# Engineering an antibody Fv against a Mycoplasma monooxygenase

The target is an antibiotic biosynthesis monooxygenase from Mycoplasma anserisalpingitidis, or possibly one domain of it. The site is a largely helical surface rich in glutamate, lysine and arginine. All structures and binding outcomes described here come from computation, not from measurement.

Target sequence: MELTFIIHYTGKNGDALKFAKEMTESGIVGRIRSKEGNLQYQYYESYDDKETIILIDRWKNQEALDLHHDSTELEEILKLRKKYNLSLKADKYIPDNQTITTKDQKFINV

Starting Fv: VH: QVQLKQSGPGLVQPSQSLSITCTVSGFSLSDNIIHWVRQSPGKGLEWLGVILSTGSKPYNTPFTSRLSINKDNSKSQVFFKMNSLQSNDTAIYYCARSEAGEYPYIDYWGQGTLVTVSA VL: DILLTQSPVILSVSPGERVSFSCRASQSVYNFLHWYQQRTNGSPRLLIKYASQRVDGIPSRFSGSGSGTDFTLSINSVESEDIADYYCQQEYPRPYTFGAGTKLELK

This is the structural model for those sequences.
């Protein structure tokens, strides 16, 4: 079953953005995206809070995510989170395989 | 039009410090990272360290005690300093660029600075 | 540190011949391996990034292949301007490391 995490990283003095840049420029993001079972690993800036960076982190199943959590990349992530002293809020989602309601479909198709 | 120009060659006495300025053009240091690599007959190409667009500076472990990399984004300059040089530090020193992105790679190199540490 | 072993040390060829350069990593670097050319008195020049991606402006006679621990750079018809040293470089974990190089020379 596919897993999606939406992770909010919040820091001070632009540290969340610096964290995302260092994750990217160190090649850690590219290595994560190259892992079997990574479907998405993507940062977004929060329009409403300039100190927050949002990560969308998607995996094909729990096994793929568990392998990632045992990896060198996870250790590098944790080191950088500590370096930038970020607070973190993570929400987990699974796909809704239900058909989109007619009501919702109307808004999507506009 | 991407260019990295390095300050000229140097003869360095043992125990002295090496300083090289890398002046870049055709790109911004706020969006790019600069590596330092040296090349010697005995050890070939050695990665020394990098300064990231954020100013973070991961160094290769053997050099951490004597290496200092700094930059001035507004002047488009990166400054390399290495202390306590010995004869085995004789090499050509390069600055080299990687774009800041999720799939980094070193694409453009400076012309090199020959550094000779006298015996 | 990841050791990159290049072989052979020297390749001697005639113009028009096909050549291959070998690079073997001491552990998997996935596809995070790049190839550089260095002519006499020149700086390294990037040829191939990420094992197989030819950089813009590099002649199509250059190609790269492999993943994990075994990588190959190929020139399908050597020209005199290809006389140089060739290096592989890995960018998986720090420190980044280079092979010792393979010299391509005319016979």
């Amino acid at each position: 079953m596919e897993l999606t995490f939406i992770i909010h990283y919040t820091g001070k003095n632009g540290d969340a953005l610096k964290f995302a840049k260092e994750m990217t420029e160190s090649g850690i993001v590219g290595r994560i995206r190259s892992k079997e079972g990574n479907l998405q690993y993507q940062y977004y800036e929060s329009y409403d809070d300039k100190e927050t960076i949002i990560l969308i982190d998607r995996w094909k199943n729990q096994e793929a995510l568990d392998l990632h959590h045992d990896s060198t990349e996870l250790e590098e992530i944790l080191k950088l989170r500590k370096k930038y002293n970020l607070s973190l809020k993570a929400d987990k989602y699974i796909p809704d395989n239900q058909t989109i309601t007619t009501k919702d479909q109307k808004f999507i198709n506009v | 039009q991407v260019q990295l120009k390095q300050s000229g060659p140097g003869l360095v006495q043992p125990s002295q410090s090496l300083s090289i300025t890398c002046t870049v053009s055709g790109f911004s240091l706020s969006d790019n990272i600069i590596h330092w690599v040296r090349q010697s007959p005995g050890k070939g190409l050695e990665w020394l360290g990098v300064i990231l667009s954020t100013g973070s500076k991961p160094y290769n472990t053997p050099f951490t005690s004597r290496l200092s990399i700094n930059k001035d984004n507004s002047k488009s300059q990166v400054f390399f300093k290495m202390n306590s040089l010995q004869s085995n530090d004789t090499a050509i020193y390069y600055c080299a660029r990687s774009e800041a992105g999720e799939y980094p790679y070193i694409d453009y190199w400076g012309q090199g600075t020959l550094v000779t540490v006298s015996a | 540190d990841i050791l990159l072993t290049q072989s052979p040390v020297i390749l001697s060829v005639s113009p028009g011949e096909r050549v291959s350069f070998s690079c073997r990593a001491s552990q998997s670097v996935y596809n995070f391996l790049h190839w550089y050319q260095q002519r006499t008195n020149g700086s390294p020049r990037l040829l191939i990034k990420y094992a197989s991606q030819r950089v813009d402006g590099i002649p199509s006679r250059f190609s790269g292949s492999g993943s994990g621990t075994d990588f190959t750079l190929s020139i399908n018809s050597v020209e005199s301007e290809d006389i140089a040293d060739y290096y592989c470089q890995q960018e998986y974990p720090r420190p980044y490391t280079f092979g010792a190089g393979t010299k391509l020379e005319l016979k």

Antibody residues are marked HC (heavy chain) or LC (light chain) and numbered sequentially along each chain. Residues without a chain mark belong to the target.

In the starting model, HC Ile33, HC Ser53 and HC Ala100 gather around Glu25, while CDR-H2 also reaches Lys18, Lys21, Glu22 and Lys83. HC Glu102 forms a salt bridge with Arg33, and LC Phe32 and LC Tyr92 rest against Arg31. Each trial is compared with the parent sequence, the best design up to that point.

## Trial 1: HC S53K and LC Y92E

Together, HC S53K and LC Y92E are predicted to weaken binding greatly. In the parent, HC Ser53 in CDR-H2 hydrogen-bonds to Glu25 through both backbone and side chain. LC Tyr92 in CDR-L3 packs against Arg31 and hydrogen-bonds to it and to Glu73.

The variant cannot be placed reliably on the target. Each new charge complements a nearby one, but lysine may be too long for the serine's position, and glutamate may be repelled by Glu73. Either change could be responsible.

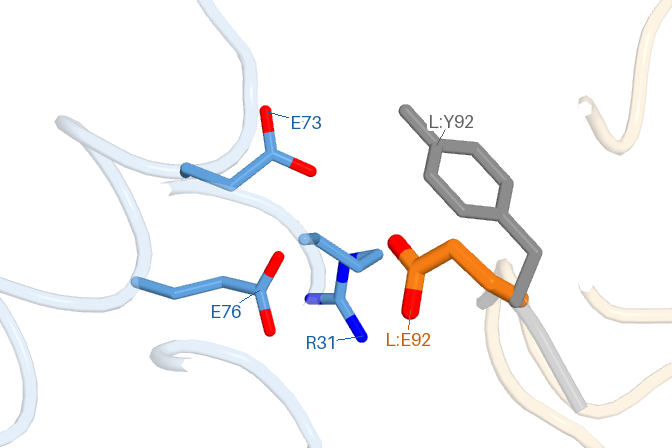
LC Y92E near Arg31, Glu73 and Glu76, with the variant overlaid on the parent's pose; in the close-ups, old side chains are gray, new ones orange and target residues blue. In every panel, a dashed line is a polar contact in that particular model; the text goes by what most predictions agree on, which may be fewer bonds.

## Trial 2: HC P58Y and HC P104M

The combination of HC P58Y and HC P104M is predicted to strengthen binding, and it becomes the parent sequence. HC Pro58 in CDR-H2 has no lasting contact, whereas tyrosine reaches far enough to hydrogen-bond to Glu22 and pack against Ser26. In CDR-H3, HC Pro104 lies against Gly27, and the flexible methionine reaches Glu25 instead.

The light chain also adjusts. LC Tyr30 meets Ser34, LC Phe32 moves from Arg31 to Gly30, LC Arg94 bonds to the Ser26 backbone, and LC Tyr92 loses Glu73. Recruiting an idle position plausibly helps, although the two changes cannot be separated.

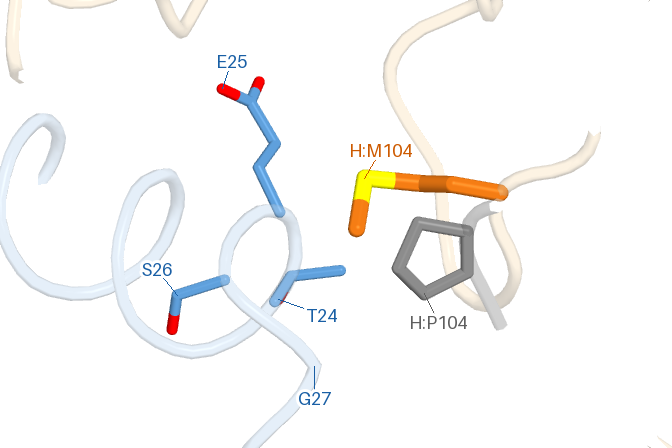
HC P104M beside target Thr24, Glu25, Ser26 and Gly27.

## Trial 3: LC Y92W

LC Y92W is predicted to weaken binding and is not kept. Tryptophan packs against Arg31 as tyrosine does, and LC Phe32 gains contact with Ser34. The contacts do not explain the loss, though the larger ring may fit less comfortably.

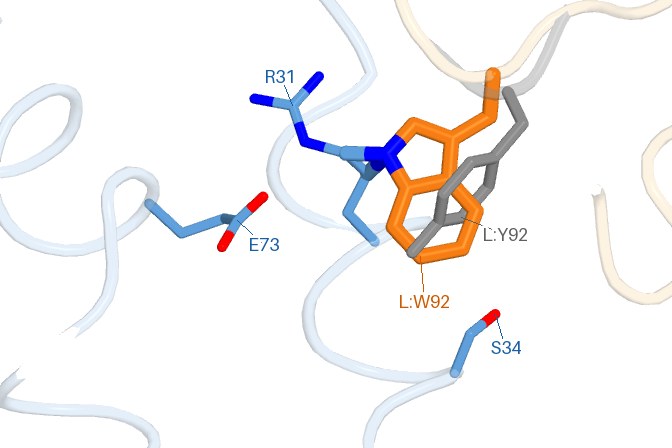
LC Y92W with target Arg31, Ser34 and Glu73.

## Trial 4: HC I33L and HC S56Y

With HC I33L and HC S56Y, predicted binding weakens sharply, and the parent stands. HC Ile33 in CDR-H1 packs against Glu25, and HC Ser56 in CDR-H2 hydrogen-bonds to Glu22 and Lys83. The variant has no dependable model of binding. Leucine moves the side chain's branch point, while tyrosine puts its hydroxyl much farther out than serine does, so either could disturb a close fit.

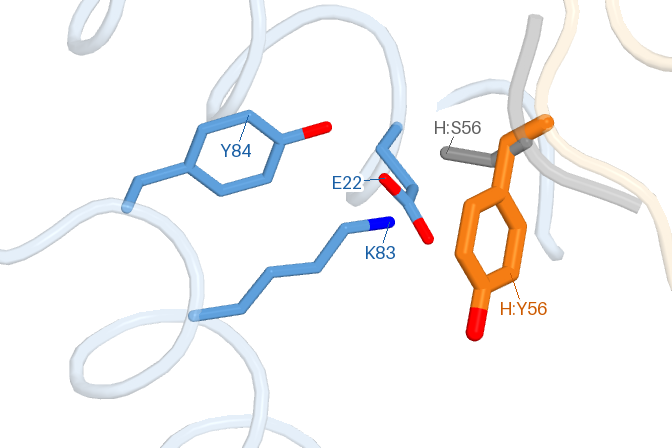
HC S56Y with target Glu22, Lys83 and Tyr84.

## Trial 5: HC I33Y

On its own, HC I33Y is predicted to weaken binding greatly and is discarded. The parent's isoleucine lies against Glu25, but with tyrosine no credible binding arrangement emerges. The ring probably crowds the residues gathered around this glutamate.

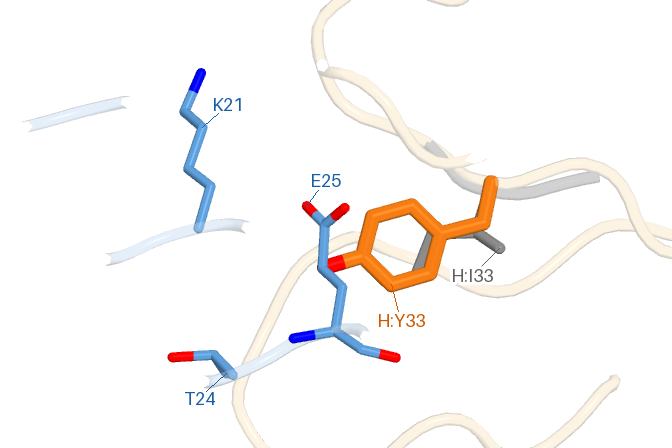
HC I33Y near target Lys21, Thr24 and Glu25, with the variant overlaid on the parent's pose.

## Trial 6: HC T54W and HC M104H

Pairing HC T54W with HC M104H is predicted to weaken binding, so neither is retained. Tryptophan packs against Lys18 and Lys21, as HC Thr54 does. Histidine keeps the methionine's contact with Glu25, hydrogen-bonds to that residue's backbone and touches Ser26. HC Tyr58 also packs against Glu22, and the LC Tyr92 backbone bonds to Arg31.

These added contacts leave the result unexplained. The cost of accommodating a bulky ring or burying a polar one may outweigh them.

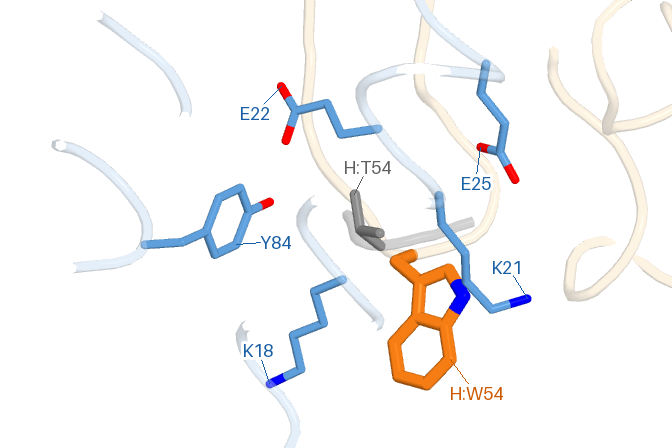
HC T54W among target Lys18, Lys21, Glu22, Glu25 and Tyr84.

## Trial 7: HC T54I and HC Y58L

HC T54I with HC Y58L is predicted to weaken binding severely, and the parent is unchanged. HC Thr54 lies against Lys18 and Lys21, and HC Tyr58 engages Glu22 and Ser26, but the variant's position on the target is uncertain. Leucine cannot supply the tyrosine's hydrogen bond to Glu22. That is a plausible cause, although the isoleucine may contribute.

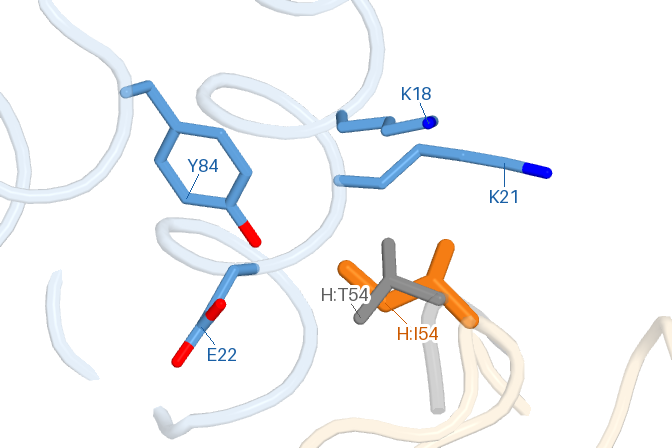
HC T54I with target Lys18, Lys21, Glu22 and Tyr84.

## Trial 8: HC S56Y and LC Y92E

Combining HC S56Y and LC Y92E is predicted to weaken binding greatly, and both are dropped. One change replaces the small hydroxyl residue linking Glu22 and Lys83, and the other removes the ring against Arg31. No trustworthy complex is obtained. Both changes have appeared in other unfavorable pairs, which casts suspicion on each without isolating either.

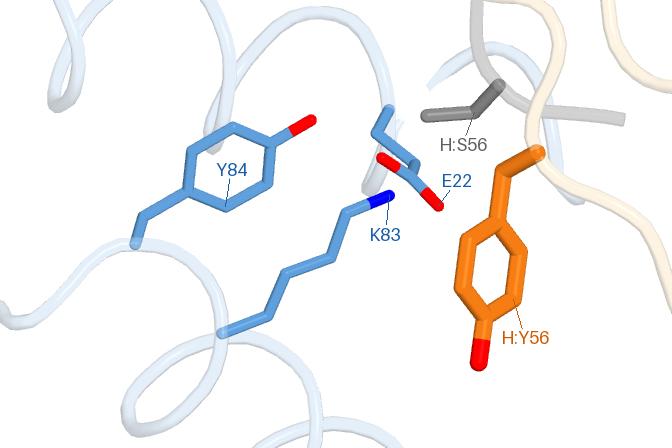
HC S56Y alongside target Glu22, Lys83 and Tyr84.

## Trial 9: HC T54V

HC T54V is predicted to strengthen binding and joins the parent sequence. Valine packs against Lys18 and Lys21 just as threonine does, with nearly the same shape but a methyl in place of the hydroxyl. Lysine has a long hydrocarbon stem beneath its charged tip, which probably suits a small nonpolar neighbor. The threonine hydroxyl has no hydrogen bond to the target to lose.

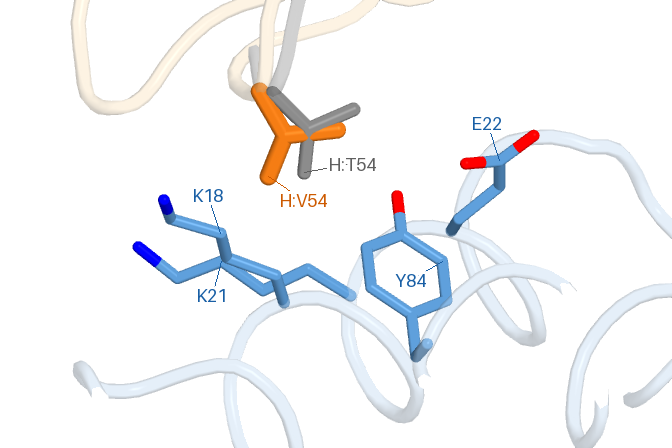
HC T54V with target Lys18, Lys21, Glu22 and Tyr84.

## Trial 10: HC I33Y and HC S53K

Introducing HC I33Y and HC S53K is predicted to weaken binding drastically, so the parent stays. Both original residues contact Glu25, isoleucine by packing and serine by hydrogen bonding. Their larger replacements leave the Fv without a reliable placement. HC I33Y was highly unfavorable alone, so this trial shows only that a potential salt bridge from lysine does not rescue it.

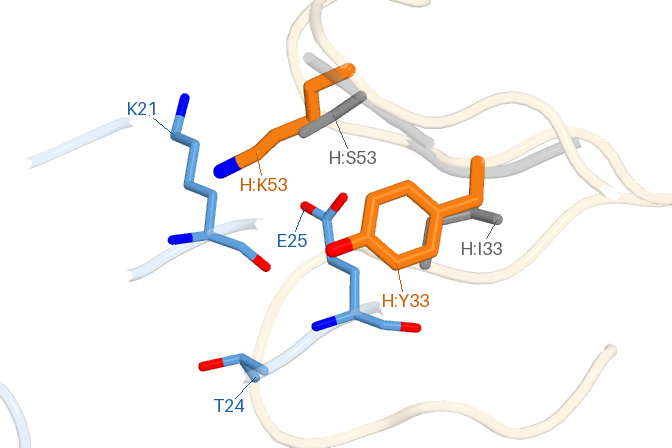
HC S53K and HC I33Y near target Lys21, Thr24 and Glu25, with the variant overlaid on the parent's pose.

## Trial 11: HC S98Q and LC Y92F

Predicted binding strengthens with HC S98Q and LC Y92F, and both are carried forward. HC Ser98 in CDR-H3 has no persistent contact, and glutamine only grazes Glu25, while HC Met104 loses its packing there. LC Phe92 keeps the tyrosine's contact with Arg31 and adds Ser34.

The tyrosine hydroxyl lost its partner, Glu73, in trial 2, so removing it may cost little while preserving a flat face for the arginine. The glutamine's share of the gain is unknown.

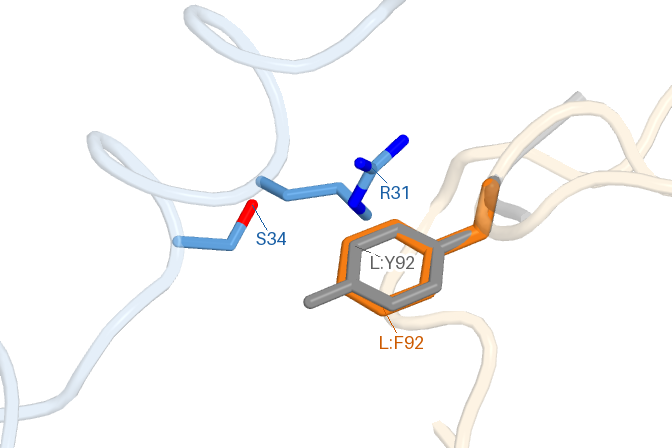
LC Y92F with target Arg31 and Ser34.

## Trial 12: HC G101S and LC F92L

HC G101S and LC F92L are together predicted to weaken binding and are set aside. HC Gly101 in CDR-H3 brushes Thr24 and Glu25, whereas serine brushes only Thr24. LC Leu92 still packs against Arg31 and bonds to it through the backbone, but lacks the phenylalanine's contact with Ser34. The loss could reflect the missing ring, reduced loop flexibility without glycine, or both.

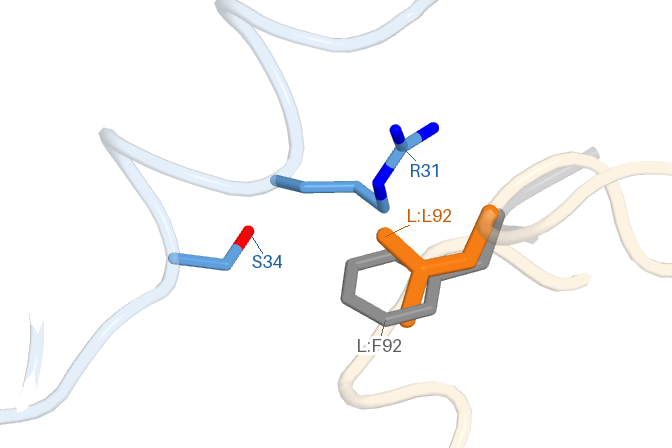
LC F92L with target Arg31 and Ser34.

## Trial 13: HC L52K

The single change HC L52K is predicted to weaken binding greatly and is rejected. HC Leu52 in CDR-H2 packs against Glu22, Glu25 and Ser26. With lysine, the Fv binds differently in the model, and the new residue touches Asp70 and forms a salt bridge with Glu75. Although the original surroundings are acidic, they appear to need nonpolar packing here more than a positive charge.

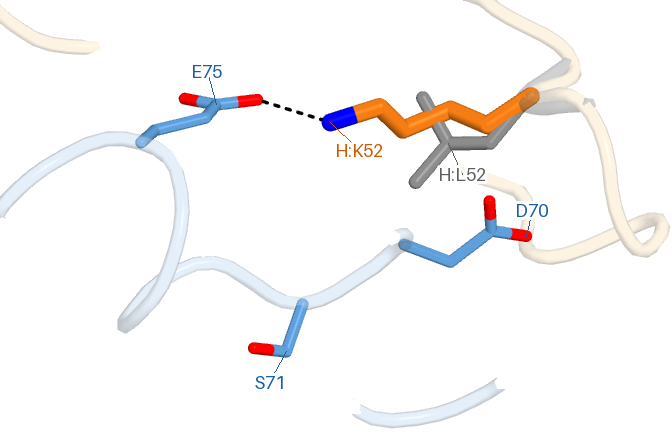
HC L52K with target Asp70, Ser71 and Glu75, with the parent overlaid on the variant's pose.

## Trial 14: HC S53T and LC Y30S

HC S53T with LC Y30S is predicted to strengthen binding, giving a new parent sequence. Threonine preserves the serine's backbone and side-chain hydrogen bonds to Glu25 and adds packing, presumably through its methyl group. In CDR-L1, LC Ser30 hydrogen-bonds to Ser34, where tyrosine only packed. Both changes look chemically sensible, but their contributions are not resolved.

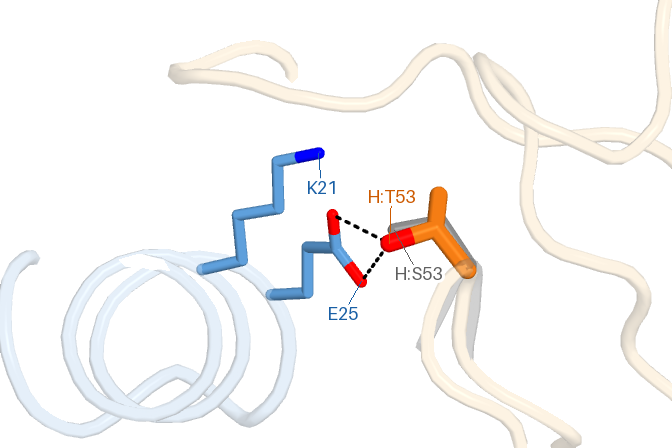
HC S53T with target Lys21 and Glu25.

## Trial 15: HC E102Q and LC F92Q

A large weakening of binding is predicted for HC E102Q with LC F92Q, and the parent is retained. In CDR-H3, the salt bridge from HC Glu102 to Arg33 becomes a neutral hydrogen bond. LC Gln92 still packs against Arg31 but loses the backbone bond to it and the contact with Ser34.

LC Ser30 also loses its bond to Ser34, while LC Phe32 gains packing there and HC Met104 regains Glu25. Giving up both a charge pair and an aromatic face probably outweighs these gains.

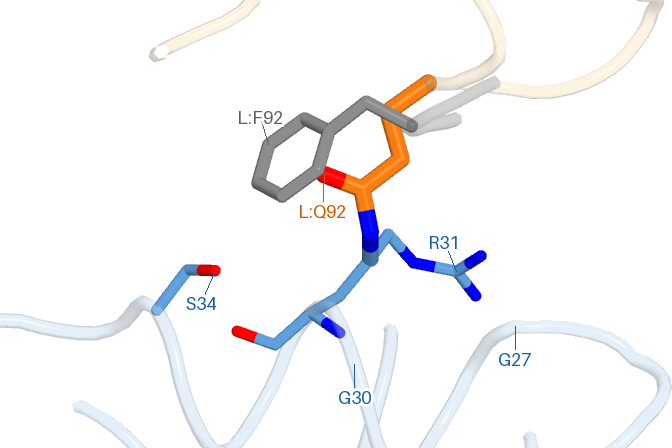
LC F92Q with target Gly27, Gly30, Arg31 and Ser34.

## Trial 16: HC S56V

HC S56V is predicted to weaken binding and is not adopted. Valine packs against Glu22 but cannot reproduce the serine's hydrogen bonds to Glu22 and Lys83. Farther away, LC Ser30 and LC Phe92 lose Ser34, and LC Arg94 loses its packing on Ser26. Unlike the hydroxyl at HC position 54, this one has partners on the target, which likely explains why valine has opposite effects at the two positions.

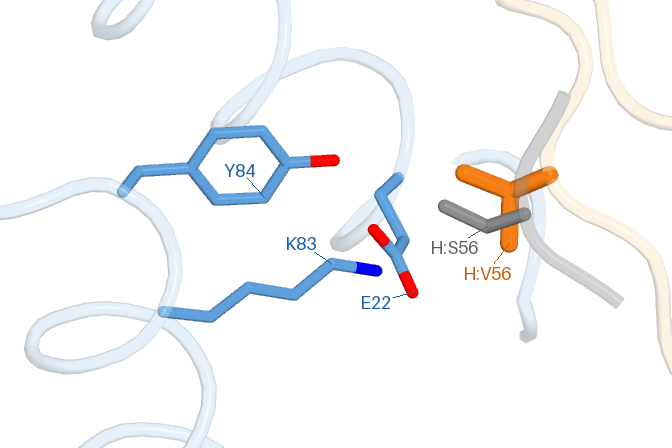
HC S56V with target Glu22, Lys83 and Tyr84.

## The final design

The best design is the parent from trial 14, carrying HC S53T, T54V, P58Y, S98Q and P104M with LC Y30S and Y92F. It is predicted to bind much more strongly than the starting Fv, and its interface is modelled with confidence.

Final Fv: VH: QVQLKQSGPGLVQPSQSLSITCTVSGFSLSDNIIHWVRQSPGKGLEWLGVILTVGSKYYNTPFTSRLSINKDNSKSQVFFKMNSLQSNDTAIYYCARQEAGEYMYIDYWGQGTLVTVSA VL: DILLTQSPVILSVSPGERVSFSCRASQSVSNFLHWYQQRTNGSPRLLIKYASQRVDGIPSRFSGSGSGTDFTLSINSVESEDIADYYCQQEFPRPYTFGAGTKLELK

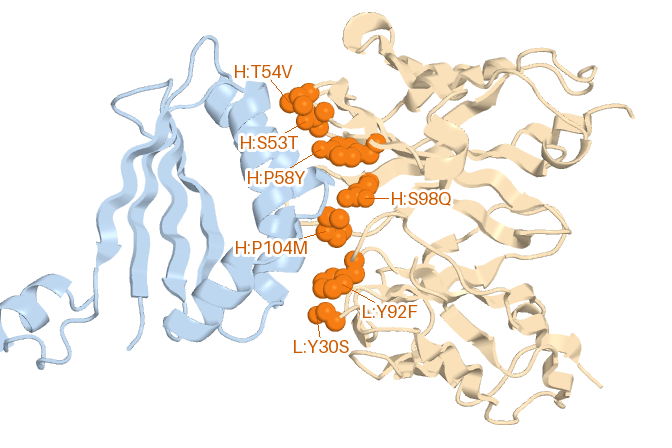
The final complex, with the target pale blue, the Fv pale orange and side chains that differ from the start shown as orange spheres.

## What the target wants from a binder

The predictions favor a close fit around Glu25, with aliphatic packing from HC Ile33, HC Leu52 and HC Ala100 and a small hydroxyl residue at HC position 53. Nearby, they favor valine at HC 54 against Lys18 and Lys21, and serine at HC 56 between Glu22 and Lys83.

Other preferences rest on paired changes and are less certain: tyrosine at HC 58 for Glu22, methionine at HC 104 (finally against Gly27), glutamate at HC 102 for Arg33, phenylalanine at LC 92 for Arg31 and serine at LC 30 for Ser34. LC Arg94 and LC Tyr96, both untested, bond to the Ser26 backbone, and the arginine also pairs with Glu76 despite lying near the like-charged Arg31.

The predictions argue against tyrosine at HC 33, lysine at HC 52, valine at HC 56 and tryptophan at LC 92. More broadly, every variant that adds a charge to this highly charged site fares poorly, and the predictions favor matching shape while preserving the polar groups that already have partners.